An antibody Fv against the quinol monooxygenase YgiN

The starting design is an antibody Fv that sits across a helical patch and the neighbouring loop and strand of YgiN, a quinol monooxygenase from Allokutzneria. All structures here, and all verdicts on whether binding rises, falls or holds, come from computation rather than measurement.

Target sequence: MILEVAEILVQPGEEEEFEAAYRVAVTHLLGSAGCHSARLTRGVENPSRFVLFVEWESVQAHTEGFRNSPAFTRWREGIGRFLVGTPRVEHFVPAGE

Starting design: VH: QVQLQESGPGLVKPSETLSLTCTVSGGSISGYYWSWIRQPPGKGLEWIGYILSSGSTRYNPSLRSRVTISVDTSKNQFSLKLSSVTAADTAVYYCARDGPDFFSWSFTFAIWGQGTMVTVSS VL: DIQMTQSPSSLSASVGDRVTITCQASQDIYNYLNWYQQKPGKAPKLLIYDASTLQTGVPSRFSGSGSGTDFTFTISSLQPEDIATYYCQQGYLWPLTFGLGTKVDIK

Predicted complex (target, then binder):
């Protein structure tokens, strides 16, 4: 199990519209092979900053499977208008006790 | 393979509107950011703005008051209008696609049109 | 807006020389920095994206490094066909911005 952590910076004043668009667009992400879950969080200190947590079977399921598929195109079309910059994406392995 | 081709008048009179069209072939217009970028003779590159297939736009603040970018998904085309032009708007104009042709998390321009020279002259 | 400061503005070098070009961003752009080659009369060609990743089909003599605000582009052994102007571009925040370019000539 791999955890994707994506920082998404959203146009100030459009946060609720982004959340609504995400609920529709996330179906393309969740339908992708190897995607196990997705959770969108909104910053308390900066309400225009979101962090998306996605569980993947492997890094390759995200970076090769999803990113090279029509599902990625539909995902980005659904949320792309809200972005003020590149989502900053990192991957983690579980390290908890 | 995706290809981009700019078209439009190469000569525009001062105070008039510069109008260009970019035709996209070999791929869908959906799911990508479609940009206009210009380069004055002998100078560097300036990003003008983008459009999504939904019609959503973002413009460089330096040009925002004079720029309109539009899209016609039925023709697989997007267009640039720049109003109230002056000699300072003389440049080669490029259309370009940013997005995920390769494994990149940043906005990059991997696919460019050939560019078209637009001269603003009396 | 993020300002990109590119140095030098021009250089001349011999075939086989190592060429180095630098680019500095006015704020942290992490690794979201791209390098382009532009030959006269042609559109820019992407060489390197995300600071250090070589675009498919680009010769291995081209490389990039750096993160944060300071980035370097290197041609390990300059070839005659490398005569061009090179641009950096930050791909982190709108509006996307370019360096002013470095013209590379053969001496």
């Amino acid at each position: 199990m791999i955890l994707e952590v994506a920082e998404i910076l959203v146009q100030p004043g459009e946060e609720e519209e982004f959340e609504a668009a995400y609920r529709v667009a996330v179906t393309h992400l969740l339908g992708s092979a190897g995607c196990h879950s997705a959770r969108l969080t909104r910053g308390v200190e900066n309400p225009s900053r979101f962090v998306l947590f996605v569980e993947w079977e492997s890094v390759q399921a995200h970076t090769e499977g999803f990113r090279n598929s029509p599902a990625f195109t539909r995902w980005r079309e659904g949320i792309g208008r809200f972005l003020v910059g590149t989502p900053r994406v990192e991957h983690f392995v579980p390290a908890g006790e | 393979q995706v290809q981009l081709q700019e078209s439009g008048p190469g000569l525009v009179k001062p105070s008039e509107t510069l109008s260009l069209t970019c035709t996209v072939s070999g791929g869908s217009i959906s799911g990508y950011y479609w940009s206009w970028i210009r380069q004055p003779p002998g100078k560097g590159l300036e990003w003008i703005g983008y459009i999504l297939s939904s019609g959503s736009t973002r413009y460089n603040p330096s040009l925002r008051s004079r720029v309109t970018i539009s899209v016609d998904t039925s023709k697989n085309q997007f267009s640039l209008k720049l109003s109230s032009v002056t000699a300072a708007d003389t440049a080669v104009y490029y259309c370009a696609r940013d997005g995920p042709d390769f494994f990149s998390w940043s906005f990059t321009f991997a696919i460019w049109g050939q560019g078209t020279m637009v001269t603003v002259s009396s | 807006d993020i300002q990109m400061t590119q140095s030098p503005s021009s250089l001349s070098a011999s075939v086989g020389d190592r060429v180095t070009i630098t680019c500095q961003a006015s704020q942290d752009i992490y690794n979201y920095l791209n390098w382009y080659q532009q030959k006269p009369g042609k559109a820019p060609k992407l060489l390197i994206y995300d600071a250090s990743t070589l675009q498919t089909g680009v010769p291995s003599r081209f490389s990039g490094s750096g993160s944060g605000t300071d980035f370097t582009f290197t041609i390990s052994s300059l070839q005659p066909e490398d005569i061009a102007t090179y641009y950096c571009q930050q791909g982190y925040l709108w509006p996307l911005t370019f360096g002013l370019g470095t013209k590379v000539d053969i001496k």

Numbering is sequential along each chain. Antibody residues are marked heavy or light, and unmarked residues belong to the target. The first two heavy-chain binding loops meet the helix from Arg76 to Arg81, while the third reaches His62, Thr63 and Arg67. The light chain follows the segment from Val84 to Arg88. Each mutant is built on and compared with the current lead, initially this design.

Mutant 1 has leucine in place of light Tyr32, which lies against Thr86 and Arg88, and valine and glutamate in place of light Gly91 and Tyr92, whose backbones hydrogen-bond to Thr86. Predicted affinity decreases sharply, and no reliable binding mode emerges. Lost aromatic surface or crowding by the branched valine may be responsible.

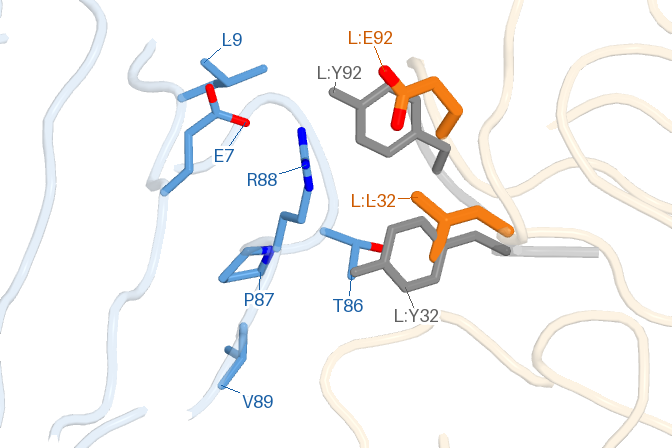
Light Tyr92 to glutamate and Tyr32 to leucine, overlaid on the earlier pose near Thr86 and Arg88, with old side chains gray, new ones orange and target residues blue. Dashes in these pictures mark polar contacts in a single prediction; some don't hold up in repeat predictions, and the text doesn't count them.

Mutant 2 carries asparagine in place of heavy Ser54, valine in place of heavy Phe107 and tryptophan in place of light Tyr92. The serine and tyrosine backbones bond to Glu77 and Thr86 respectively, and the phenylalanine covers Gly85 and Thr86. A large decrease in predicted affinity follows, with the complex left uncertain. Valine may be too short to cover that loop.

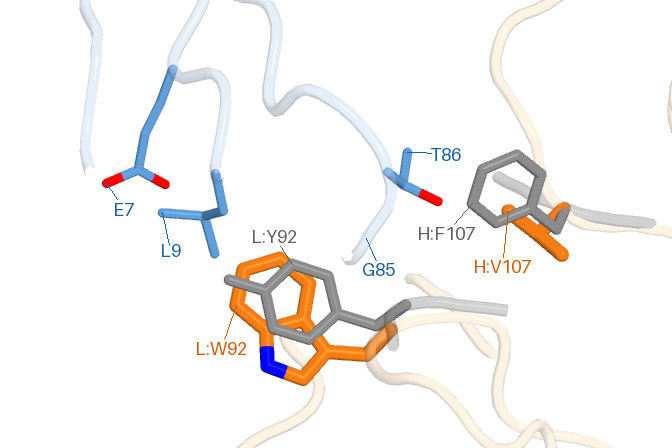
Light Tyr92 to tryptophan and heavy Phe107 to valine, overlaid on the earlier pose near Gly85 and Thr86.

Mutant 3 puts phenylalanine and alanine in place of heavy Leu52 and Ser56, both against Arg81, and arginine in place of light Tyr30, against Arg88. Predicted affinity decreases steeply, and the Fv cannot be placed with confidence. Repulsion between the new arginine and Arg88 is one possible cause.

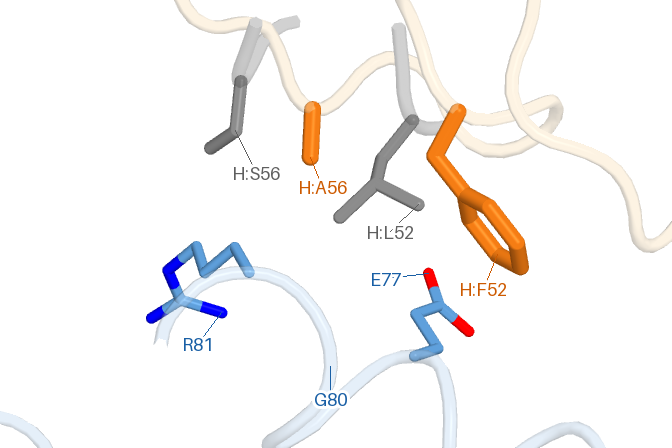
Heavy Leu52 to phenylalanine and Ser56 to alanine, with Glu77, Gly80 and Arg81.

Mutant 4 has threonine in place of heavy Phe102, which grazes Arg67, and leucine in place of heavy Phe103, which rests on Thr63. Predicted affinity increases, making this the current lead. The threonine remains peripheral, but the leucine backbone bonds to Arg67. Heavy Asp98 gains a salt bridge with Arg76 as heavy Pro100 leaves that residue, suggesting that the loop settles into a better electrostatic fit.

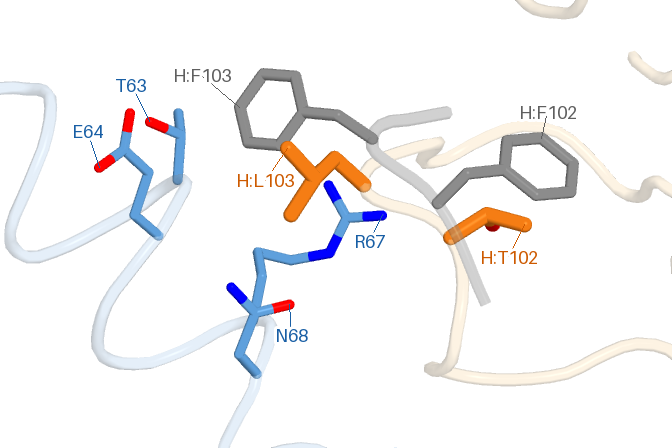
Heavy Phe103 to leucine and Phe102 to threonine, with Thr63, Arg67 and Asn68.

Mutant 5 introduces aspartate in place of heavy Ser56, against Arg81; tyrosine in place of heavy Pro100, now brushing Asn68; and arginine in place of heavy Ser104, whose backbone bonds to Arg67. Predicted affinity decreases. The tyrosine reaches Phe72 and Arg76 and the other contacts persist, but the aspartate forms no salt bridge. Added positive charge near Arg67 may outweigh the new packing.

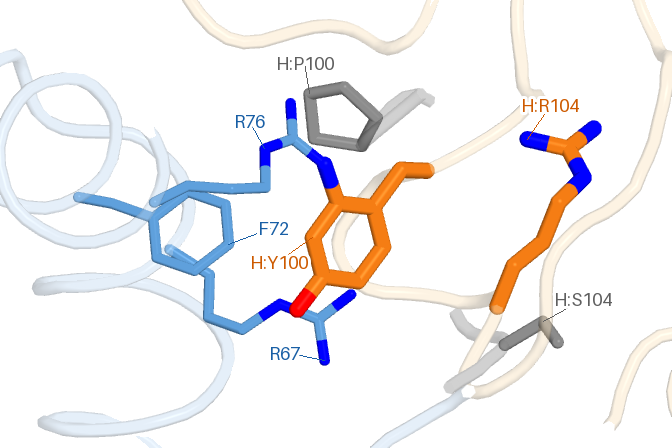
Heavy Pro100 to tyrosine and Ser104 to arginine near Arg67, Phe72 and Arg76, with the old binder overlaid on the new pose.

In mutant 6, asparagine and leucine stand in place of heavy Thr102 and Ser106, which skim Arg67 and Thr86 respectively, and phenylalanine in place of light Tyr30, against Arg88. The result is a decrease in predicted affinity. These positions keep much the same contacts, while heavy Arg58 trades Gln11 and Leu83 for Glu14 and Arg81. The contacts offer no clear explanation.

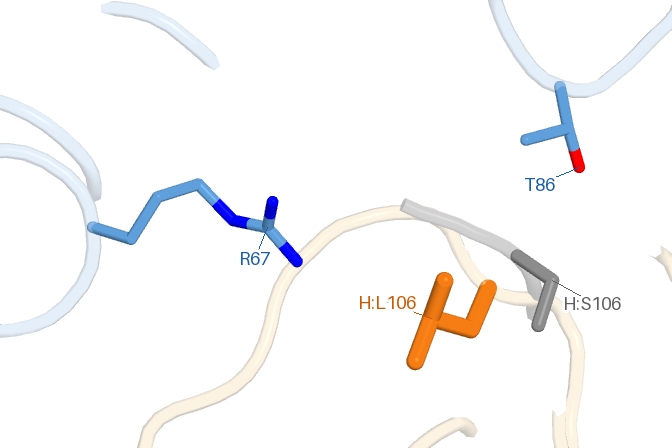
Heavy Ser106 to leucine, with Arg67 and Thr86.

Mutant 7 has aspartate in place of heavy Ser106, near Thr86; leucine in place of light Tyr30, against Arg88; and arginine in place of light Trp94, which covers Val84 and pairs with its backbone. Predicted affinity decreases greatly, leaving no dependable model of the complex. Arginine is plausibly a poor substitute for a broad ring against nonpolar valine.

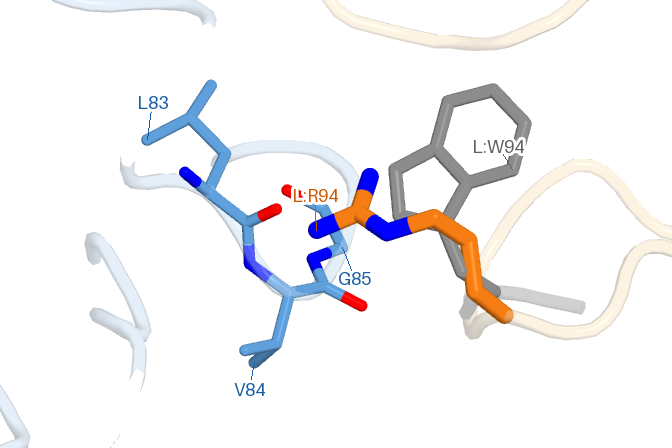
Light Trp94 to arginine, overlaid on the earlier pose near Leu83, Val84 and Gly85.

Mutant 8 puts tyrosine in place of light Asn31, which has no lasting contact; aspartate in place of light Tyr92, backbone-paired with Thr86; and arginine in place of light Leu93, which grazes Leu9, Val84 and Gly85. Predicted affinity increases, and all three substitutions are carried forward. The tyrosine bonds to the Val89 backbone, and the aspartate keeps its pairing while adding a salt bridge to Arg88. These gains may offset the new arginine, which rests on Val84 but brings like charge near Arg88.

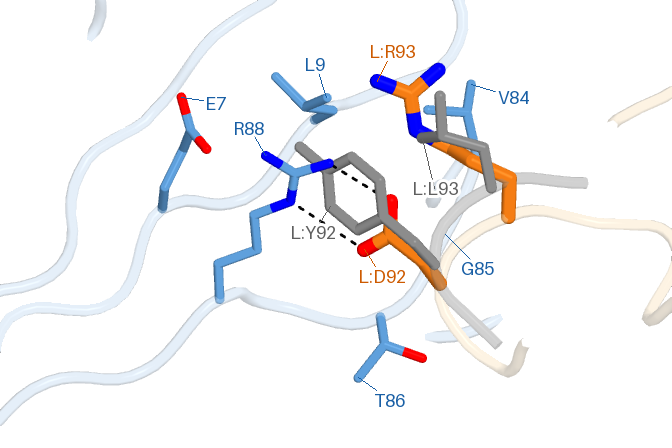
Light Tyr92 to aspartate and Leu93 to arginine, with Val84, Thr86 and Arg88.

Mutant 9 has leucine in place of heavy Trp34, which makes no steady contact, and phenylalanine in place of both heavy Thr102, now backbone-bonded to Arg67, and heavy Trp105, which touches His62, Thr63, Arg67, Phe72 and Val89. An increase in predicted affinity makes it the current lead. The leucine stays clear of the target. Heavy Phe105 gives up Phe72, while the restored heavy Phe102 keeps the bond and spreads over Arg67, Phe72, Thr73 and Arg76. The smaller ring at heavy 105 may make room for this packing.

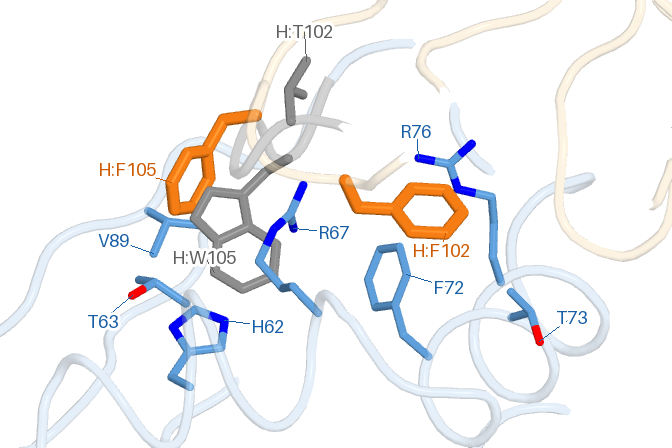
Heavy Trp105 and Thr102 to phenylalanine, with His62, Arg67, Phe72 and Arg76.

Mutant 10 returns tyrosine in place of light Asp92, which bonds to Thr86 and Arg88, and leucine in place of light Arg93, now against Leu9 and near Arg88. Predicted affinity is essentially unchanged, and the current lead stays. The Thr86 pairing survives, but Arg88 loses its salt bridges to light 92 and light Asp28. Relief of repulsion may compensate, or these charges may contribute little.

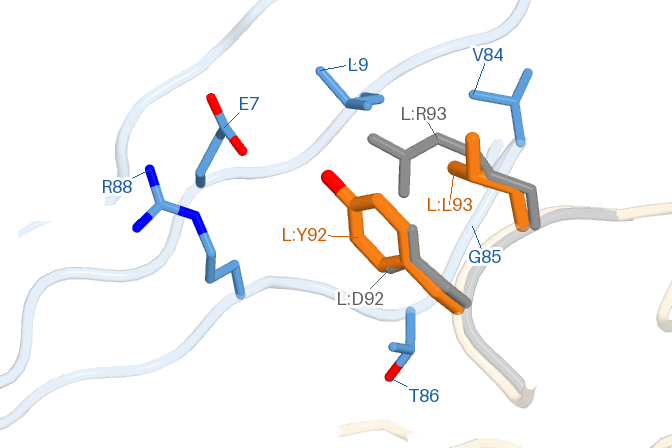
Light Asp92 to tyrosine and Arg93 to leucine, with Leu9, Thr86 and Arg88.

Mutant 11 carries glutamine in place of heavy Tyr50, which brushes Gly80 and Arg81; leucine in place of heavy Ser106, near Thr86; and asparagine in place of light Asp92, the partner of Thr86 and Arg88. Predicted affinity decreases sharply. The leucine meets Arg76, the glutamine loses contact and the asparagine keeps only the backbone pairing. Since mutant 10 tolerates losing that salt bridge, weakened packing around Gly80 and Arg81 may matter more.

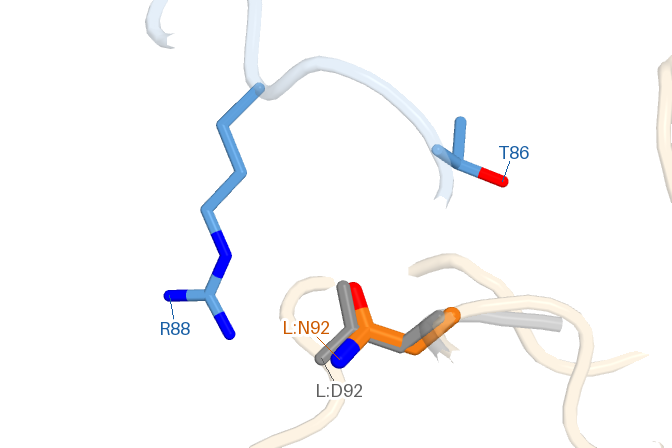
Light Asp92 to asparagine, with Thr86 and Arg88.

Mutant 12 has phenylalanine in place of heavy Tyr32 and glycine in place of heavy Ser54, which skim Arg76 and Glu77 respectively, and tyrosine in place of heavy Arg58, hydrogen-bonded to Gln11 and Leu83. Predicted affinity holds about level, so the current lead is retained. The phenylalanine stays marginal and the new tyrosine finds no steady partner. Backbone bonds from heavy Ser53 and Gly54 to Glu77 may make up the loss.

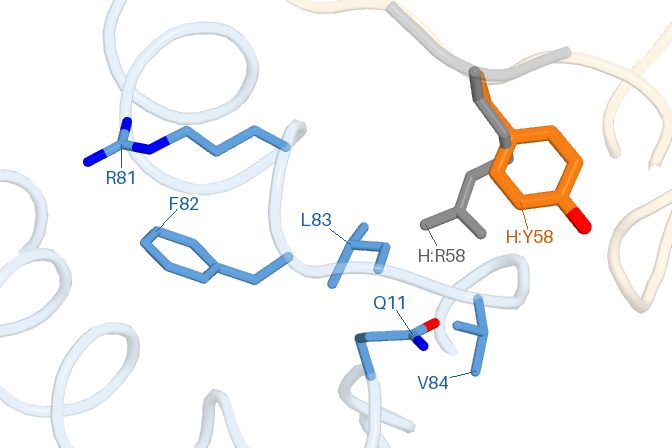
Heavy Arg58 to tyrosine, with Gln11, Leu83 and Val84.

Mutant 13 puts histidine in place of heavy Tyr33, which lies on Arg76 and Gly80 and bonds to the latter, and glycine in place of heavy Ser104, backbone-bonded to Arg67. There is a large decrease in predicted affinity. Histidine bonds to Arg76 but misses Gly80, and nearby packing against Arg81 disappears. Mutant 12 tolerates similar losses, so added loop flexibility may contribute, although the glycine keeps its bond.

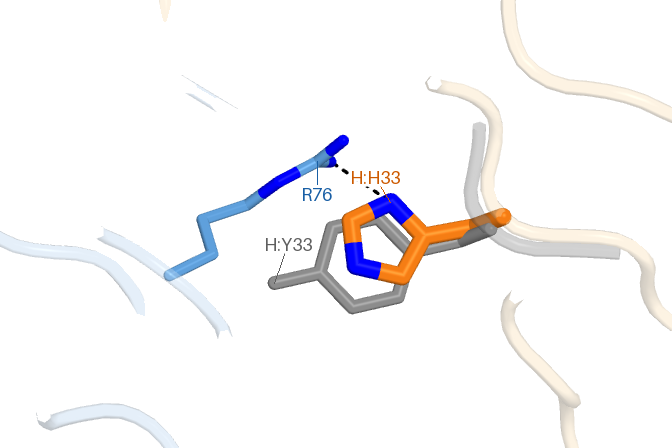
Heavy Tyr33 to histidine beside Arg76, with the old binder overlaid on the new pose.

Mutant 14 has tyrosine in place of heavy Phe102, which spans Arg67 to Arg76; proline in place of heavy Ser104, bonded to Arg67; and aspartate in place of light Tyr30, which touches Arg88 and bonds to Val89. Predicted affinity decreases greatly. Proline keeps the backbone bond, but the aspartate loses Val89 and the tyrosine moves to Glu64. Its hydroxyl may not fit the site that phenylalanine fills.

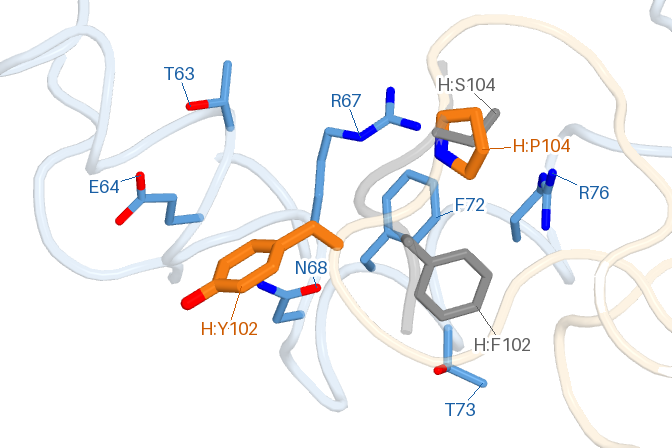
Heavy Phe102 to tyrosine and Ser104 to proline, with Glu64, Arg67 and Phe72.

Mutant 15 introduces tyrosine in place of heavy Phe107, over Gly85 and Thr86, and phenylalanine in place of light Tyr32, which lines Thr86 to Arg88 and bonds to the Pro87 backbone. Predicted affinity decreases steeply, and the binding mode becomes uncertain. Burying one hydroxyl or removing a bonded one could each be costly.

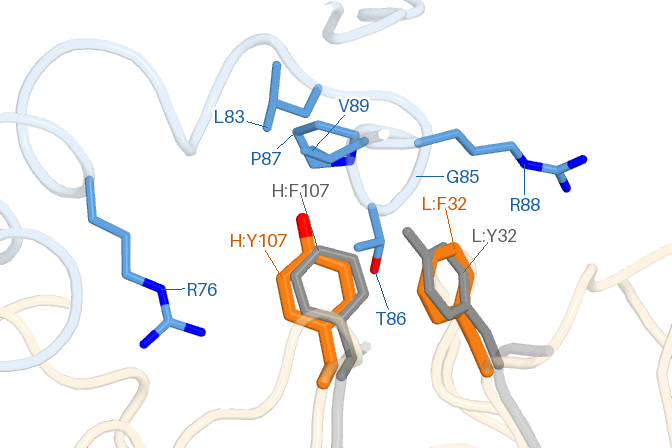
Light Tyr32 to phenylalanine and heavy Phe107 to tyrosine, with Gly85, Thr86 and Pro87.

Mutant 16 has threonine in place of light Asp28, salt-bridged to Arg88, and asparagine in place of light Arg93, against Leu9. A large decrease in predicted affinity results, without a trustworthy pose. Mutant 10 tolerates losing that bridge and the arginine, so the former contacts do not explain this well.

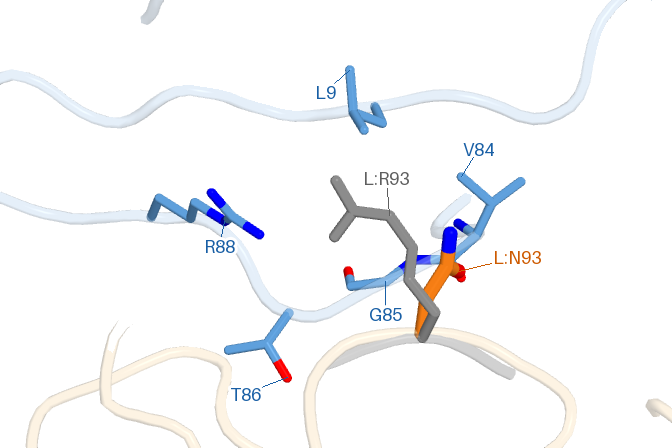
Light Arg93 to asparagine, overlaid on the earlier pose near Leu9, Val84 and Arg88.

Mutant 17 puts aspartate in place of heavy Ser56, against Arg81; glutamate in place of light Tyr30, on Arg88 and Val89; and glutamine in place of light Asp92, bonded to Thr86 and Arg88. Predicted affinity decreases sharply. The aspartate still touches Arg81 and the glutamine keeps Thr86. Glutamate forms a salt bridge with Arg88 as light 28 and 92 lose theirs, but it gives up Val89 and approaches Glu7, which probably repels it.

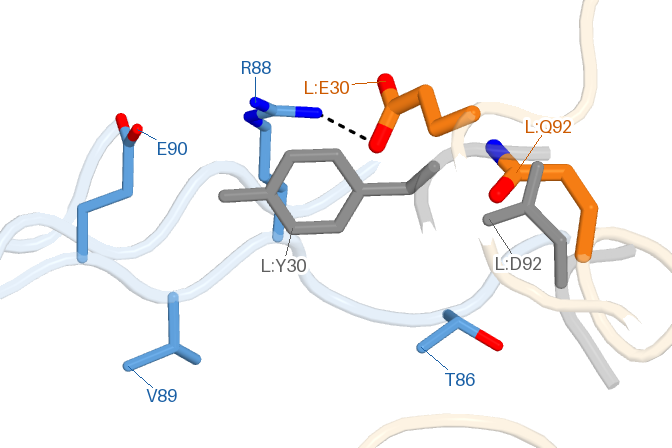
Light Asp92 to glutamine and Tyr30 to glutamate, with Thr86, Arg88 and Val89.

Mutant 18 has leucine in place of heavy Phe107, over Gly85 and Thr86, and tyrosine in place of light Asp92, bonded to Thr86 and Arg88. Predicted affinity changes little, and neither substitution is kept. Leucine covers the same residues, while tyrosine retains the backbone pairing without the salt bridge. Nonpolar bulk seems sufficient at heavy 107.

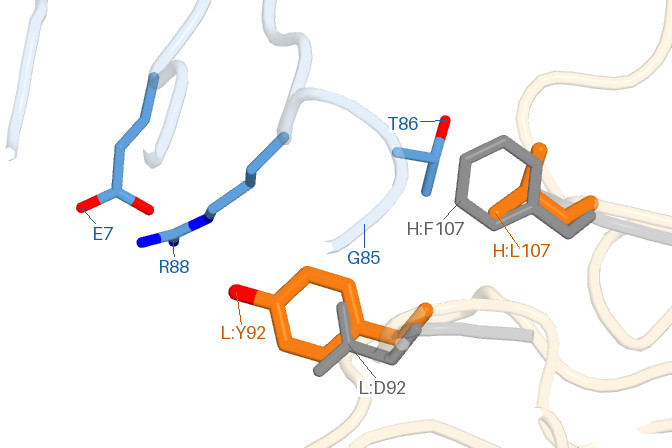
Light Asp92 to tyrosine and heavy Phe107 to leucine, with Gly85, Thr86 and Arg88.

Mutant 9 is the best design overall, with a confidently modelled interface and a large increase in predicted affinity over the start. It differs by heavy Leu34, Leu103 and Phe105 and light Tyr31, Asp92 and Arg93.

Final design: VH: QVQLQESGPGLVKPSETLSLTCTVSGGSISGYYLSWIRQPPGKGLEWIGYILSSGSTRYNPSLRSRVTISVDTSKNQFSLKLSSVTAADTAVYYCARDGPDFLSFSFTFAIWGQGTMVTVSS VL: DIQMTQSPSSLSASVGDRVTITCQASQDIYYYLNWYQQKPGKAPKLLIYDASTLQTGVPSRFSGSGSGTDFTFTISSLQPEDIATYYCQQGDRWPLTFGLGTKVDIK

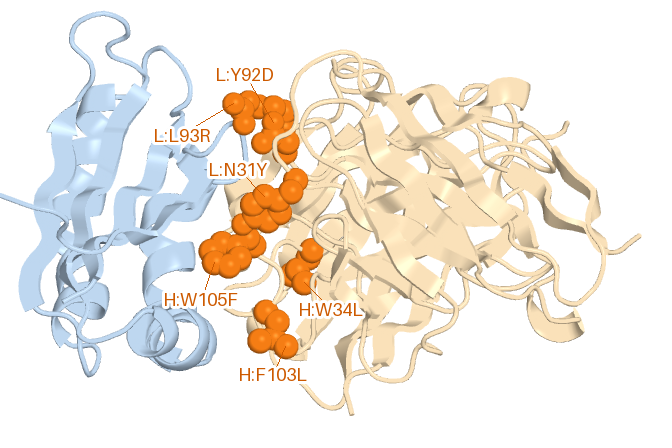
The final complex, with the target pale blue, the binder pale orange and side chains that differ from the start as orange spheres.

Because substitutions come in groups, preferences at single positions remain inferences. On the helices, the predictions favor phenylalanines at heavy 102 and 105 flanking Arg67, serine at heavy 104, and heavy Tyr33 and Asp98 beside Arg76. From Val84 to Val89, they favor backbone hydrogen bonds from light 91, 92 and 94, surrounded by light Tyr30, Tyr32 and Trp94 and by phenylalanine or leucine at heavy 107. Light 92 accepts aspartate or tyrosine, and heavy Arg58 appears replaceable. The predictions argue against exchanging those light-chain rings for charged or smaller side chains, adding a hydroxyl at heavy 102 or 107, or sacrificing packing for a salt bridge to one of the target's arginines.